# Nanobody mutants against a *Yersinia intermedia* ANR family transcriptional regulator

Target sequence: MPESECDWWTSDYVALATQAAEKEQAGAWEEAFLQWDLAANSALLDMNRAWAQGRARFCRKRHAVLLRQAMYQQGRLHPVVM

Starting nanobody, numbered sequentially along the chain: EVQLVESGGGLVQPGGSLRLSCAASGYTVSDYNNGWYRQAPGKGREFVAAIYSSGSTLYADSVKGRFTISRDNSKNTVYLQMNSLRAEDTAVYYCAAWRLGTTRTSYWGQGTQVTVSS

The predicted pose of the binder on its target:
């Protein structure tokens, strides 16, 4: 487990991932996406990097869904038949 | 073949300013996320600032309002303007480049020393 301790002692991954999780819990999907991507870049361990990358992808998809819903409600985008 | 070369570090008095440059080759800076990290003696590496390919920027709380990240796409260069420097800003500063998503992580420069001392 020395690599997980390296992230805690020699990088700011935990602090950045905590901030990302707070943004995700608040539904701030675009901010959470960027914060998770930043945490992934700061990770020294492959497991932490993979986790943060997965959270970043999830948040990015949530943001895109909400953006499309907002465009439909404004009448700016017709439903996509694909 | 990707290469990042930092410059602009040096010795400066508290309250002073420096501008760091990161000249990139082997990739186009506007296609990547670019950032600055720093490492002080005896400490872990710390995130400082990032500029994403979209143009969105993020800053560490400790530098917000004092540091500004920017890029010049015509020179393929990323900058860090550091104002109101403090002793706590003393560190080796590294630039980094990475892509969004699941692929290969970051490319790193060799670092430039910034020393804030009276």

All structures and effects on binding were computed by prediction, and none was measured in a laboratory.

## 1. p.Thr103Asn

Binder Thr103, in CDR3, grazed target Gln53. Binding computed for p.Thr103Asn was essentially unaltered, so the starting design remained the current lead. Asparagine only brushed target Arg49 and Gln53, apparently adding little.

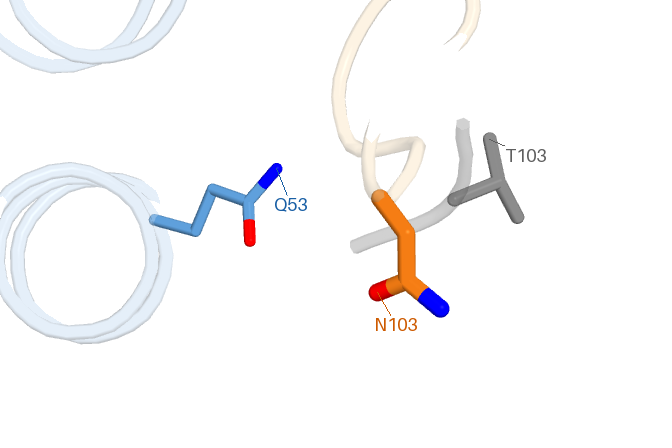
The p.Thr103Asn mutation near target Gln53, with the old side chain gray, the new one orange and target residues blue. In every panel, a dashed line is a polar contact in that particular model; only those that persist from model to model count as bonds in the text.

## 2. p.Ser56Met and p.Thr105Glu

Binder Ser56, in CDR2, lightly touched target Leu34, while Thr105, in CDR3, had no stable contact. Together, p.Ser56Met and p.Thr105Glu yielded a looser predicted binder. The mutant could not be placed reliably, and neither mutation could be blamed individually.

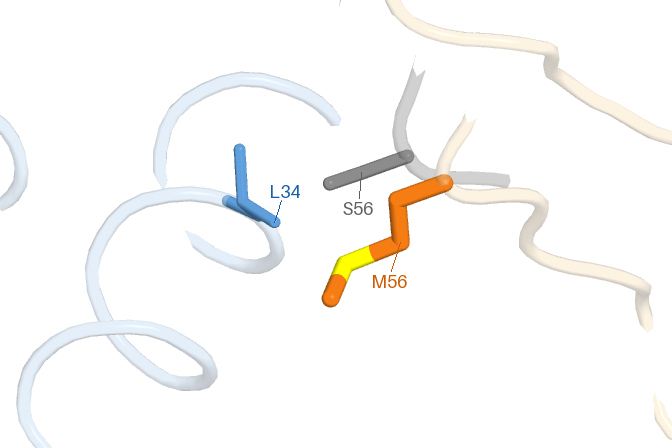
The p.Ser56Met mutation beside target Leu34.

## 3. p.Trp98Lys

Binder Trp98, in CDR3, hydrogen-bonded to target Asp37 and packed against Leu38 and Asn41. For p.Trp98Lys, expected binding was weaker than the current lead's. No dependable pose emerged. Although lysine could pair with aspartate, it probably could not replace the broad indole surface.

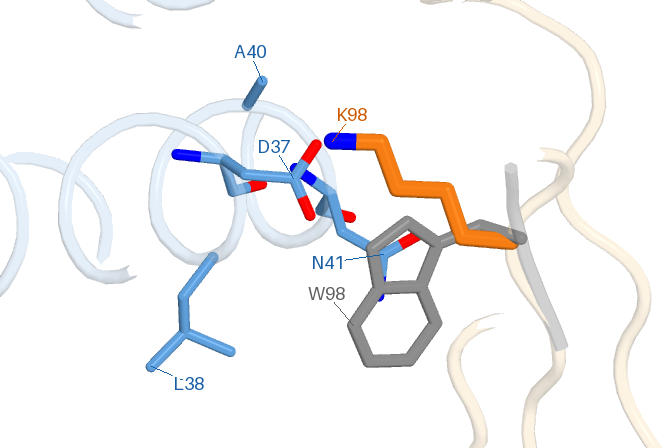
The p.Trp98Lys mutant overlaid on the earlier pose, with target Asp37, Leu38, Ala40 and Asn41.

## 4. p.Trp98Leu and p.Leu100Trp

Binder Trp98 bonded to target Asp37, and its CDR3 neighbor Leu100 rested against target Phe33 and Asp37. When p.Trp98Leu and p.Leu100Trp were made, predicted affinity slipped. The pose was uncertain. Losing Trp98 again was a plausible cause, although the mutations were not separated.

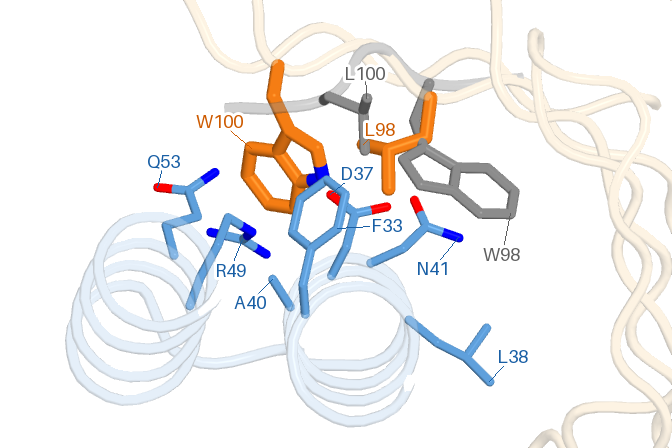
The p.Trp98Leu and p.Leu100Trp mutations overlaid on the earlier pose, near target Phe33, Asp37, Leu38 and Asn41.

## 5. p.Thr102Ser

Binder Thr102, in CDR3, made glancing contact with target Gln53. For p.Thr102Ser, computed binding was about the same, and the current lead stood. The serine backbone bonded to Gln53, but binder Leu58 lost its packing on target Leu34, perhaps offsetting the gain.

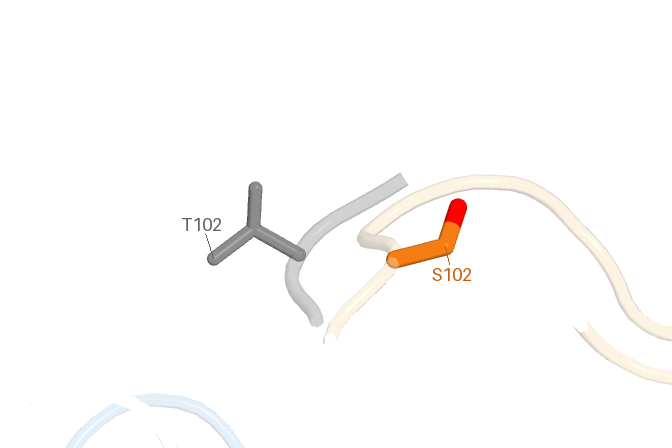
The p.Thr102Ser site, with the old binder overlaid on the new pose.

## 6. p.Gly101Ser

Binder Gly101, in CDR3, skimmed target Asp37 and Gln53. Applying p.Gly101Ser yielded a predicted binder equivalent to the current lead and was not retained. Serine made no persistent contact, suggesting that this position contributed little in this pose.

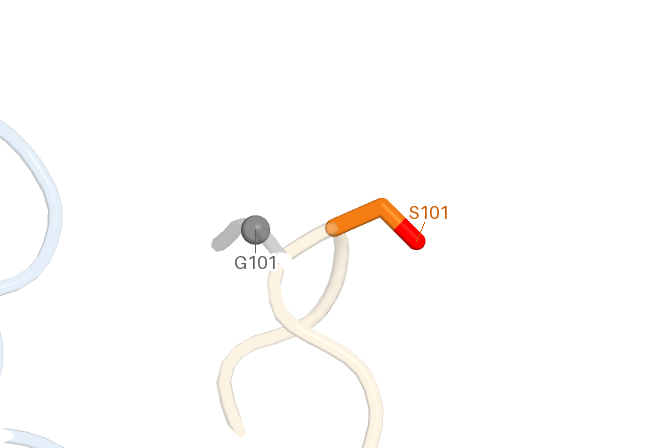
The p.Gly101Ser site, with no target residue close enough to draw.

## 7. p.Leu58Ala

Binder Leu58, in CDR2, packed against target Leu34. The p.Leu58Ala mutant was expected to bind more weakly than the current lead. Its placement was unreliable, and a methyl group was probably too small to maintain the hydrophobic contact.

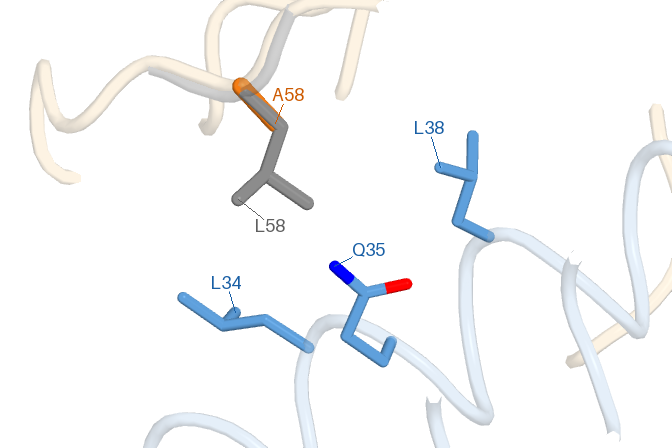
The p.Leu58Ala mutant overlaid on the earlier pose, with target Leu34, Gln35 and Leu38.

## 8. p.Thr103Gly

Binder Thr103 still only grazed target Gln53. With p.Thr103Gly, predicted affinity climbed sharply, and this mutant became the current lead.

The pose shifted, and the Gly103 backbone hydrogen-bonded to target Asn41 and Arg49. Binder Arg45 gained packing on target Trp8, and binder Leu58 on target Gln35. Binder Tyr37 and Tyr52 lost hydrogen bonds, and binder Lys64 approached the like-charged target Lys23. Lacking a side chain, glycine probably let the loop lie close enough to bond through its main chain.

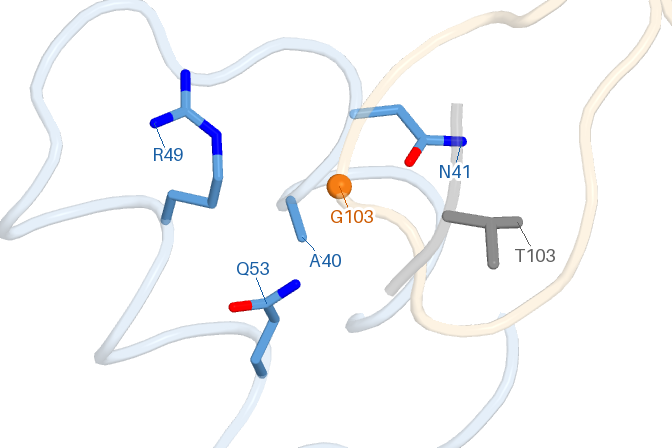
The p.Thr103Gly site, with the old binder overlaid on the new pose, near target Ala40, Asn41, Arg49 and Gln53.

## 9. p.Tyr52Val

Binder Tyr52, in CDR2, packed on target Leu34 and hydrogen-bonded to its backbone. Weaker binding was computed for p.Tyr52Val. Valine kept the packing but could not form that bond, a loss that new bonds from binder Tyr37 and Thr105 apparently did not repay.

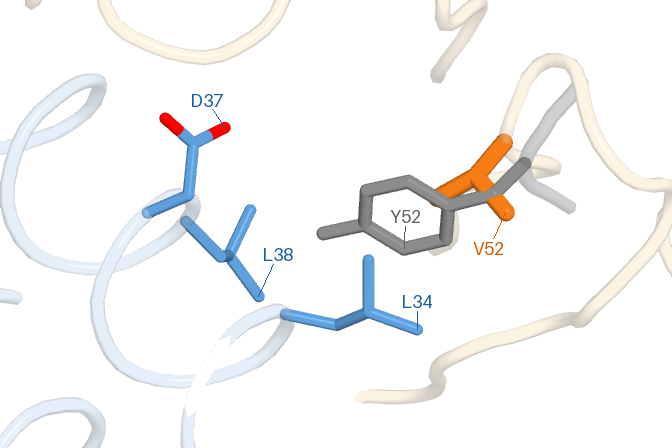
The p.Tyr52Val mutation beside target Leu34, Asp37 and Leu38.

## 10. p.Leu58Arg

Binder Leu58 now lay against target Glu31, Leu34 and Gln35. Applied to the current lead, p.Leu58Arg yielded a far looser predicted binder. No credible pose was found. Despite the nearby glutamate, a long, charged side chain probably suited this snug site poorly.

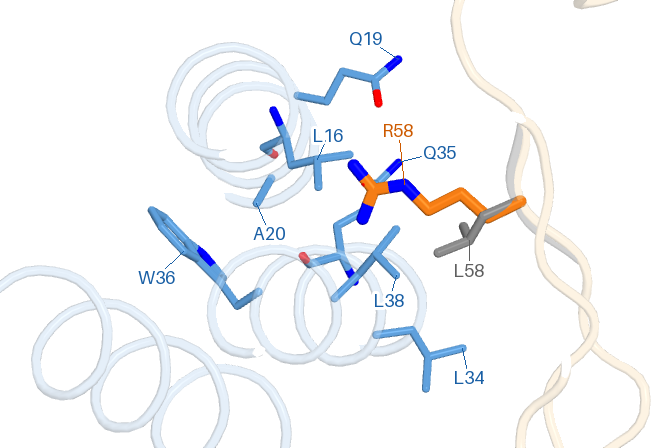
The p.Leu58Arg mutant overlaid on the earlier pose, near target Leu16, Leu34, Gln35 and Leu38.

## 11. p.Gly103Asp

The backbone of binder Gly103 bonded to target Asn41 and Arg49. For p.Gly103Asp, expected binding was much weaker than the current lead's. The pose moved, aspartate found no lasting contact, and binder Arg104 lost its backbone bond to target Asn41. The added side chain presumably prevented the loop's close approach.

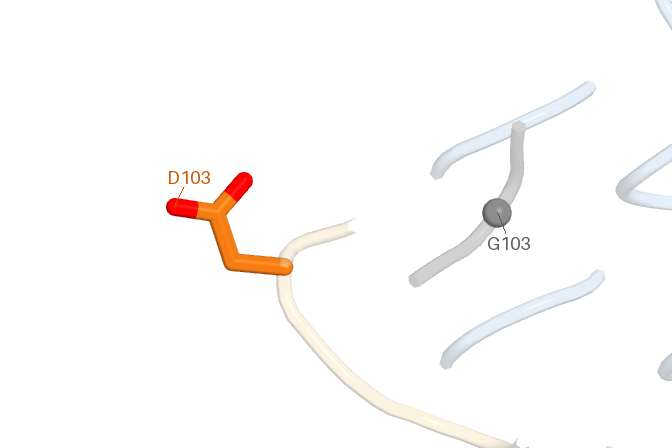
The p.Gly103Asp site, with the old binder overlaid on the new pose.

## 12. p.Leu58Gln

Binder Leu58 packed on target Glu31, Leu34 and Gln35. When p.Leu58Gln was introduced, predicted affinity fell steeply. The pose was poorly defined. Glutamine is uncharged and near leucine in size, so the site seemed to need nonpolar character as well as bulk.

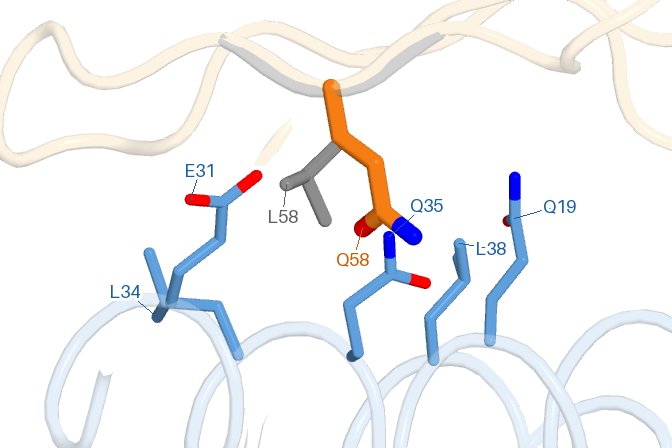
The p.Leu58Gln mutant overlaid on the earlier pose, near target Glu31, Leu34, Gln35 and Leu38.

## 13. p.Gly101Arg

In the current lead, the backbone of binder Gly101 bonded to target Asp37 and Gln53. Much weaker binding was computed for p.Gly101Arg. The pose shifted, both bonds disappeared, and arginine sat near target Arg60. Repulsion and bulk probably disrupted a loop more closely engaged than when serine was tolerated here.

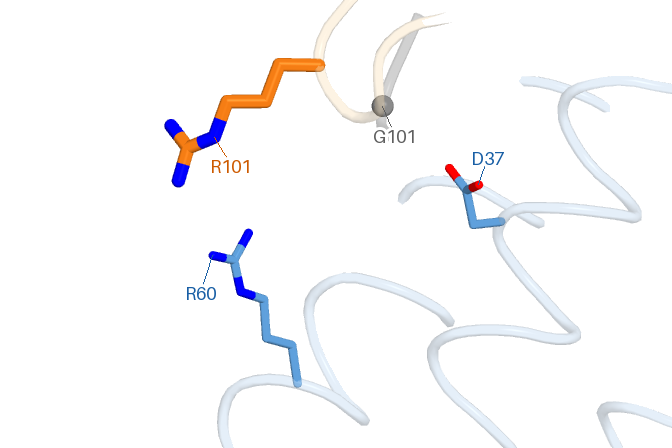
The p.Gly101Arg mutation near target Asp37 and Arg60.

## 14. p.Tyr52Ile and p.Gly103Ser

Binder Tyr52 bonded to and packed on target Leu34, while binder Gly103 bonded to target Asn41 and Arg49. Combining p.Tyr52Ile and p.Gly103Ser yielded a far looser predicted binder. No trustworthy pose resulted. Losing the tyrosine hydroxyl or crowding the loop could each have contributed.

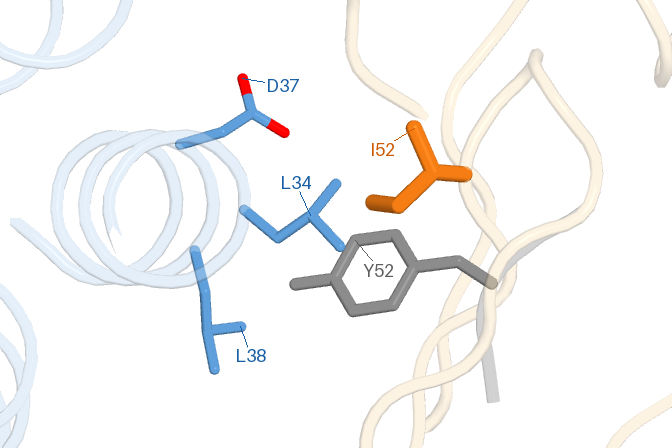
The p.Tyr52Ile mutation beside target Leu34, Asp37 and Leu38.

## 15. p.Thr105Val

Binder Thr105 lightly touched target Asn41. The p.Thr105Val mutant was expected to bind more strongly, and it became the current lead. Valine also only brushed Asn41, so its own contacts did not explain the gain. Elsewhere, binder Tyr52 regained bonding and packing with target Asp37, and binder Glu46 met target Asp12, while binder Gln39 and Arg45 left target Trp8.

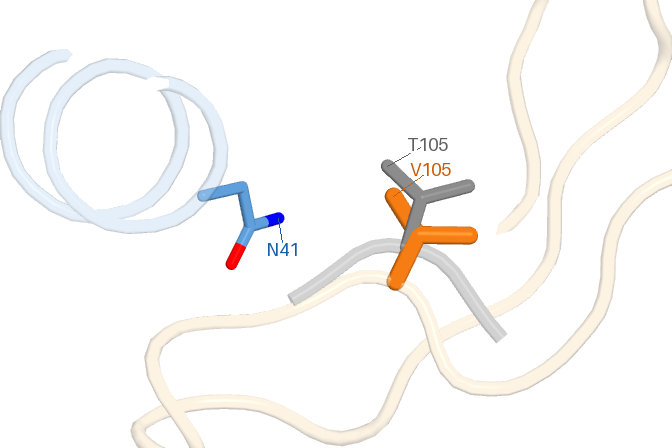
The p.Thr105Val mutation beside target Asn41.

## 16. p.Gly103Ser

Binder Gly103 retained its backbone bond to target Arg49. With p.Gly103Ser alone, predicted affinity dropped sharply. The mutant had no reliable placement, suggesting that even a small side chain was incompatible with this loop conformation.

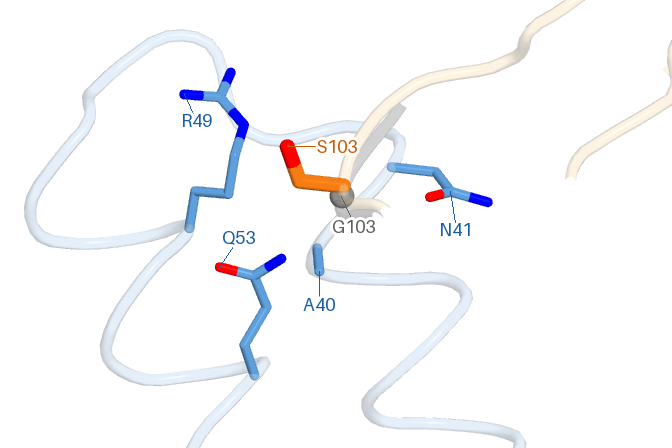
The p.Gly103Ser mutant overlaid on the earlier pose, with target Ala40, Asn41, Arg49 and Gln53.

## 17. p.Ser56Trp and p.Leu100Trp

Binder Ser56 hydrogen-bonded to target Glu30, and binder Leu100 packed on target Phe33, Asp37 and Arg60. Tighter binding was computed for p.Ser56Trp with p.Leu100Trp, making this mutant the current lead.

Trp56 kept the bond and packed on target Glu30, Glu31 and Leu34. Trp100 preserved leucine's contacts, reached target Ala56 and Arg57, and bonded to the Phe33 backbone. Both indoles probably covered more helical surface, but neither could be credited alone. Unlike the earlier Trp100 mutant, this one retained Trp98.

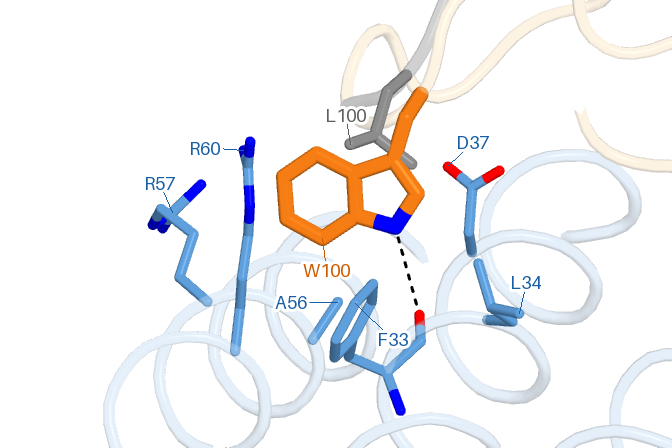
The p.Leu100Trp mutation among target Phe33, Leu34, Asp37, Ala56, Arg57 and Arg60.

## 18. p.Ser106Asn

Binder Ser106, in CDR3, had no stable target contact in the current lead. Applying p.Ser106Asn yielded a looser predicted binder. Asparagine made no steady contact either, leaving the decline unexplained.

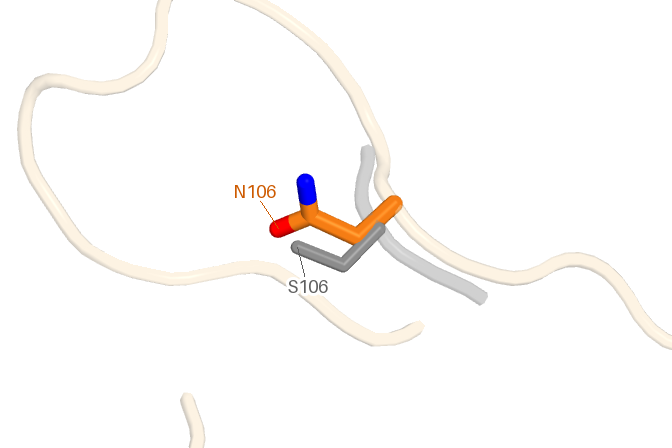
The p.Ser106Asn site, with no target residue close enough to draw.

## 19. p.Leu58Asn

Binder Leu58 packed against target Glu31, Leu34, Gln35 and Leu38. For p.Leu58Asn, expected binding was weaker than the current lead's. Asparagine bonded to Gln35 but gave up the packing, and binder Tyr52 lost hold of target Asp37. A polar bond apparently could not replace the hydrophobic fit.

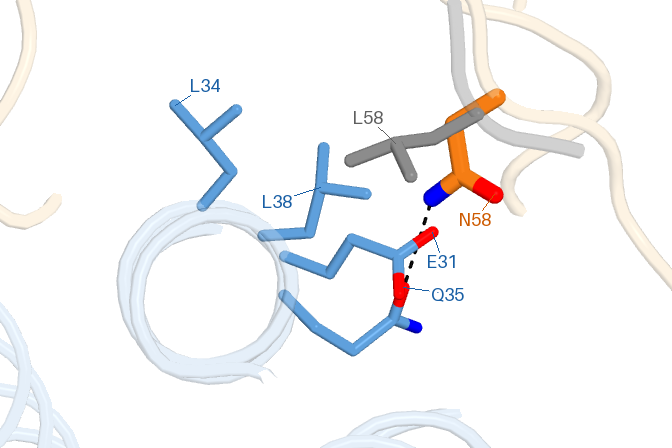
The p.Leu58Asn mutation among target Glu31, Leu34, Gln35 and Leu38.

## Final design and target preferences

The best design, mutant 17, carried p.Ser56Trp, p.Leu100Trp, p.Thr103Gly and p.Thr105Val. It was predicted to bind far better than the starting nanobody, with a confidently modelled interface.

Final sequence: EVQLVESGGGLVQPGGSLRLSCAASGYTVSDYNNGWYRQAPGKGREFVAAIYSSGWTLYADSVKGRFTISRDNSKNTVYLQMNSLRAEDTAVYYCAAWRWGTGRVSYWGQGTQVTVSS

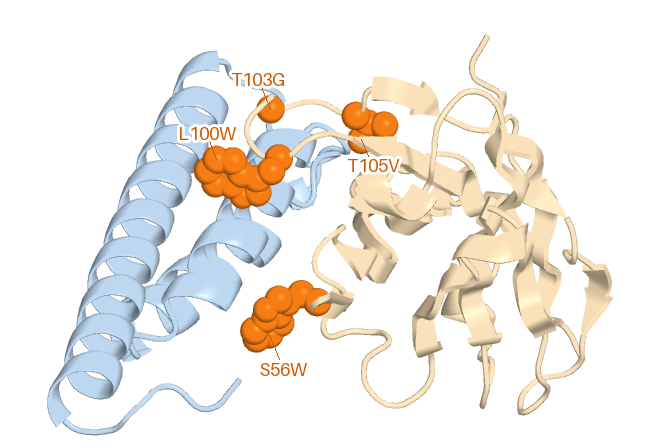
The final complex, with the target pale blue, the binder pale orange and mutated side chains as orange spheres.

The predictions favored large side chains along the target helix spanning Glu30 to Asn41. Binder Tyr52, Trp56, Trp98 and Trp100 each combined aromatic packing with hydrogen bonding, although the tryptophans at 56 and 100 improved predicted binding only as a tested pair. Binder Leu58 supplied a hydrophobic fit against target Leu34 and Leu38. Framework Glu46, Phe47 and Asp61, never varied, covered target Asp12, Leu16, Gln19 and Leu38.

In CDR3, the predictions favored glycine at 103 and, in the resulting pose, retaining it at 101. These glycines and binder Arg104 bonded through their backbones to target Asp37, Asn41, Arg49 and Gln53. Valine at 105 and serine at 106 were preferred for unclear reasons.

The predictions disfavored removing the binder's aromatic rings at 52 or 98, placing small, polar or charged residues at 58, adding a side chain at 103, and bringing positive charge toward target Arg60 from position 101.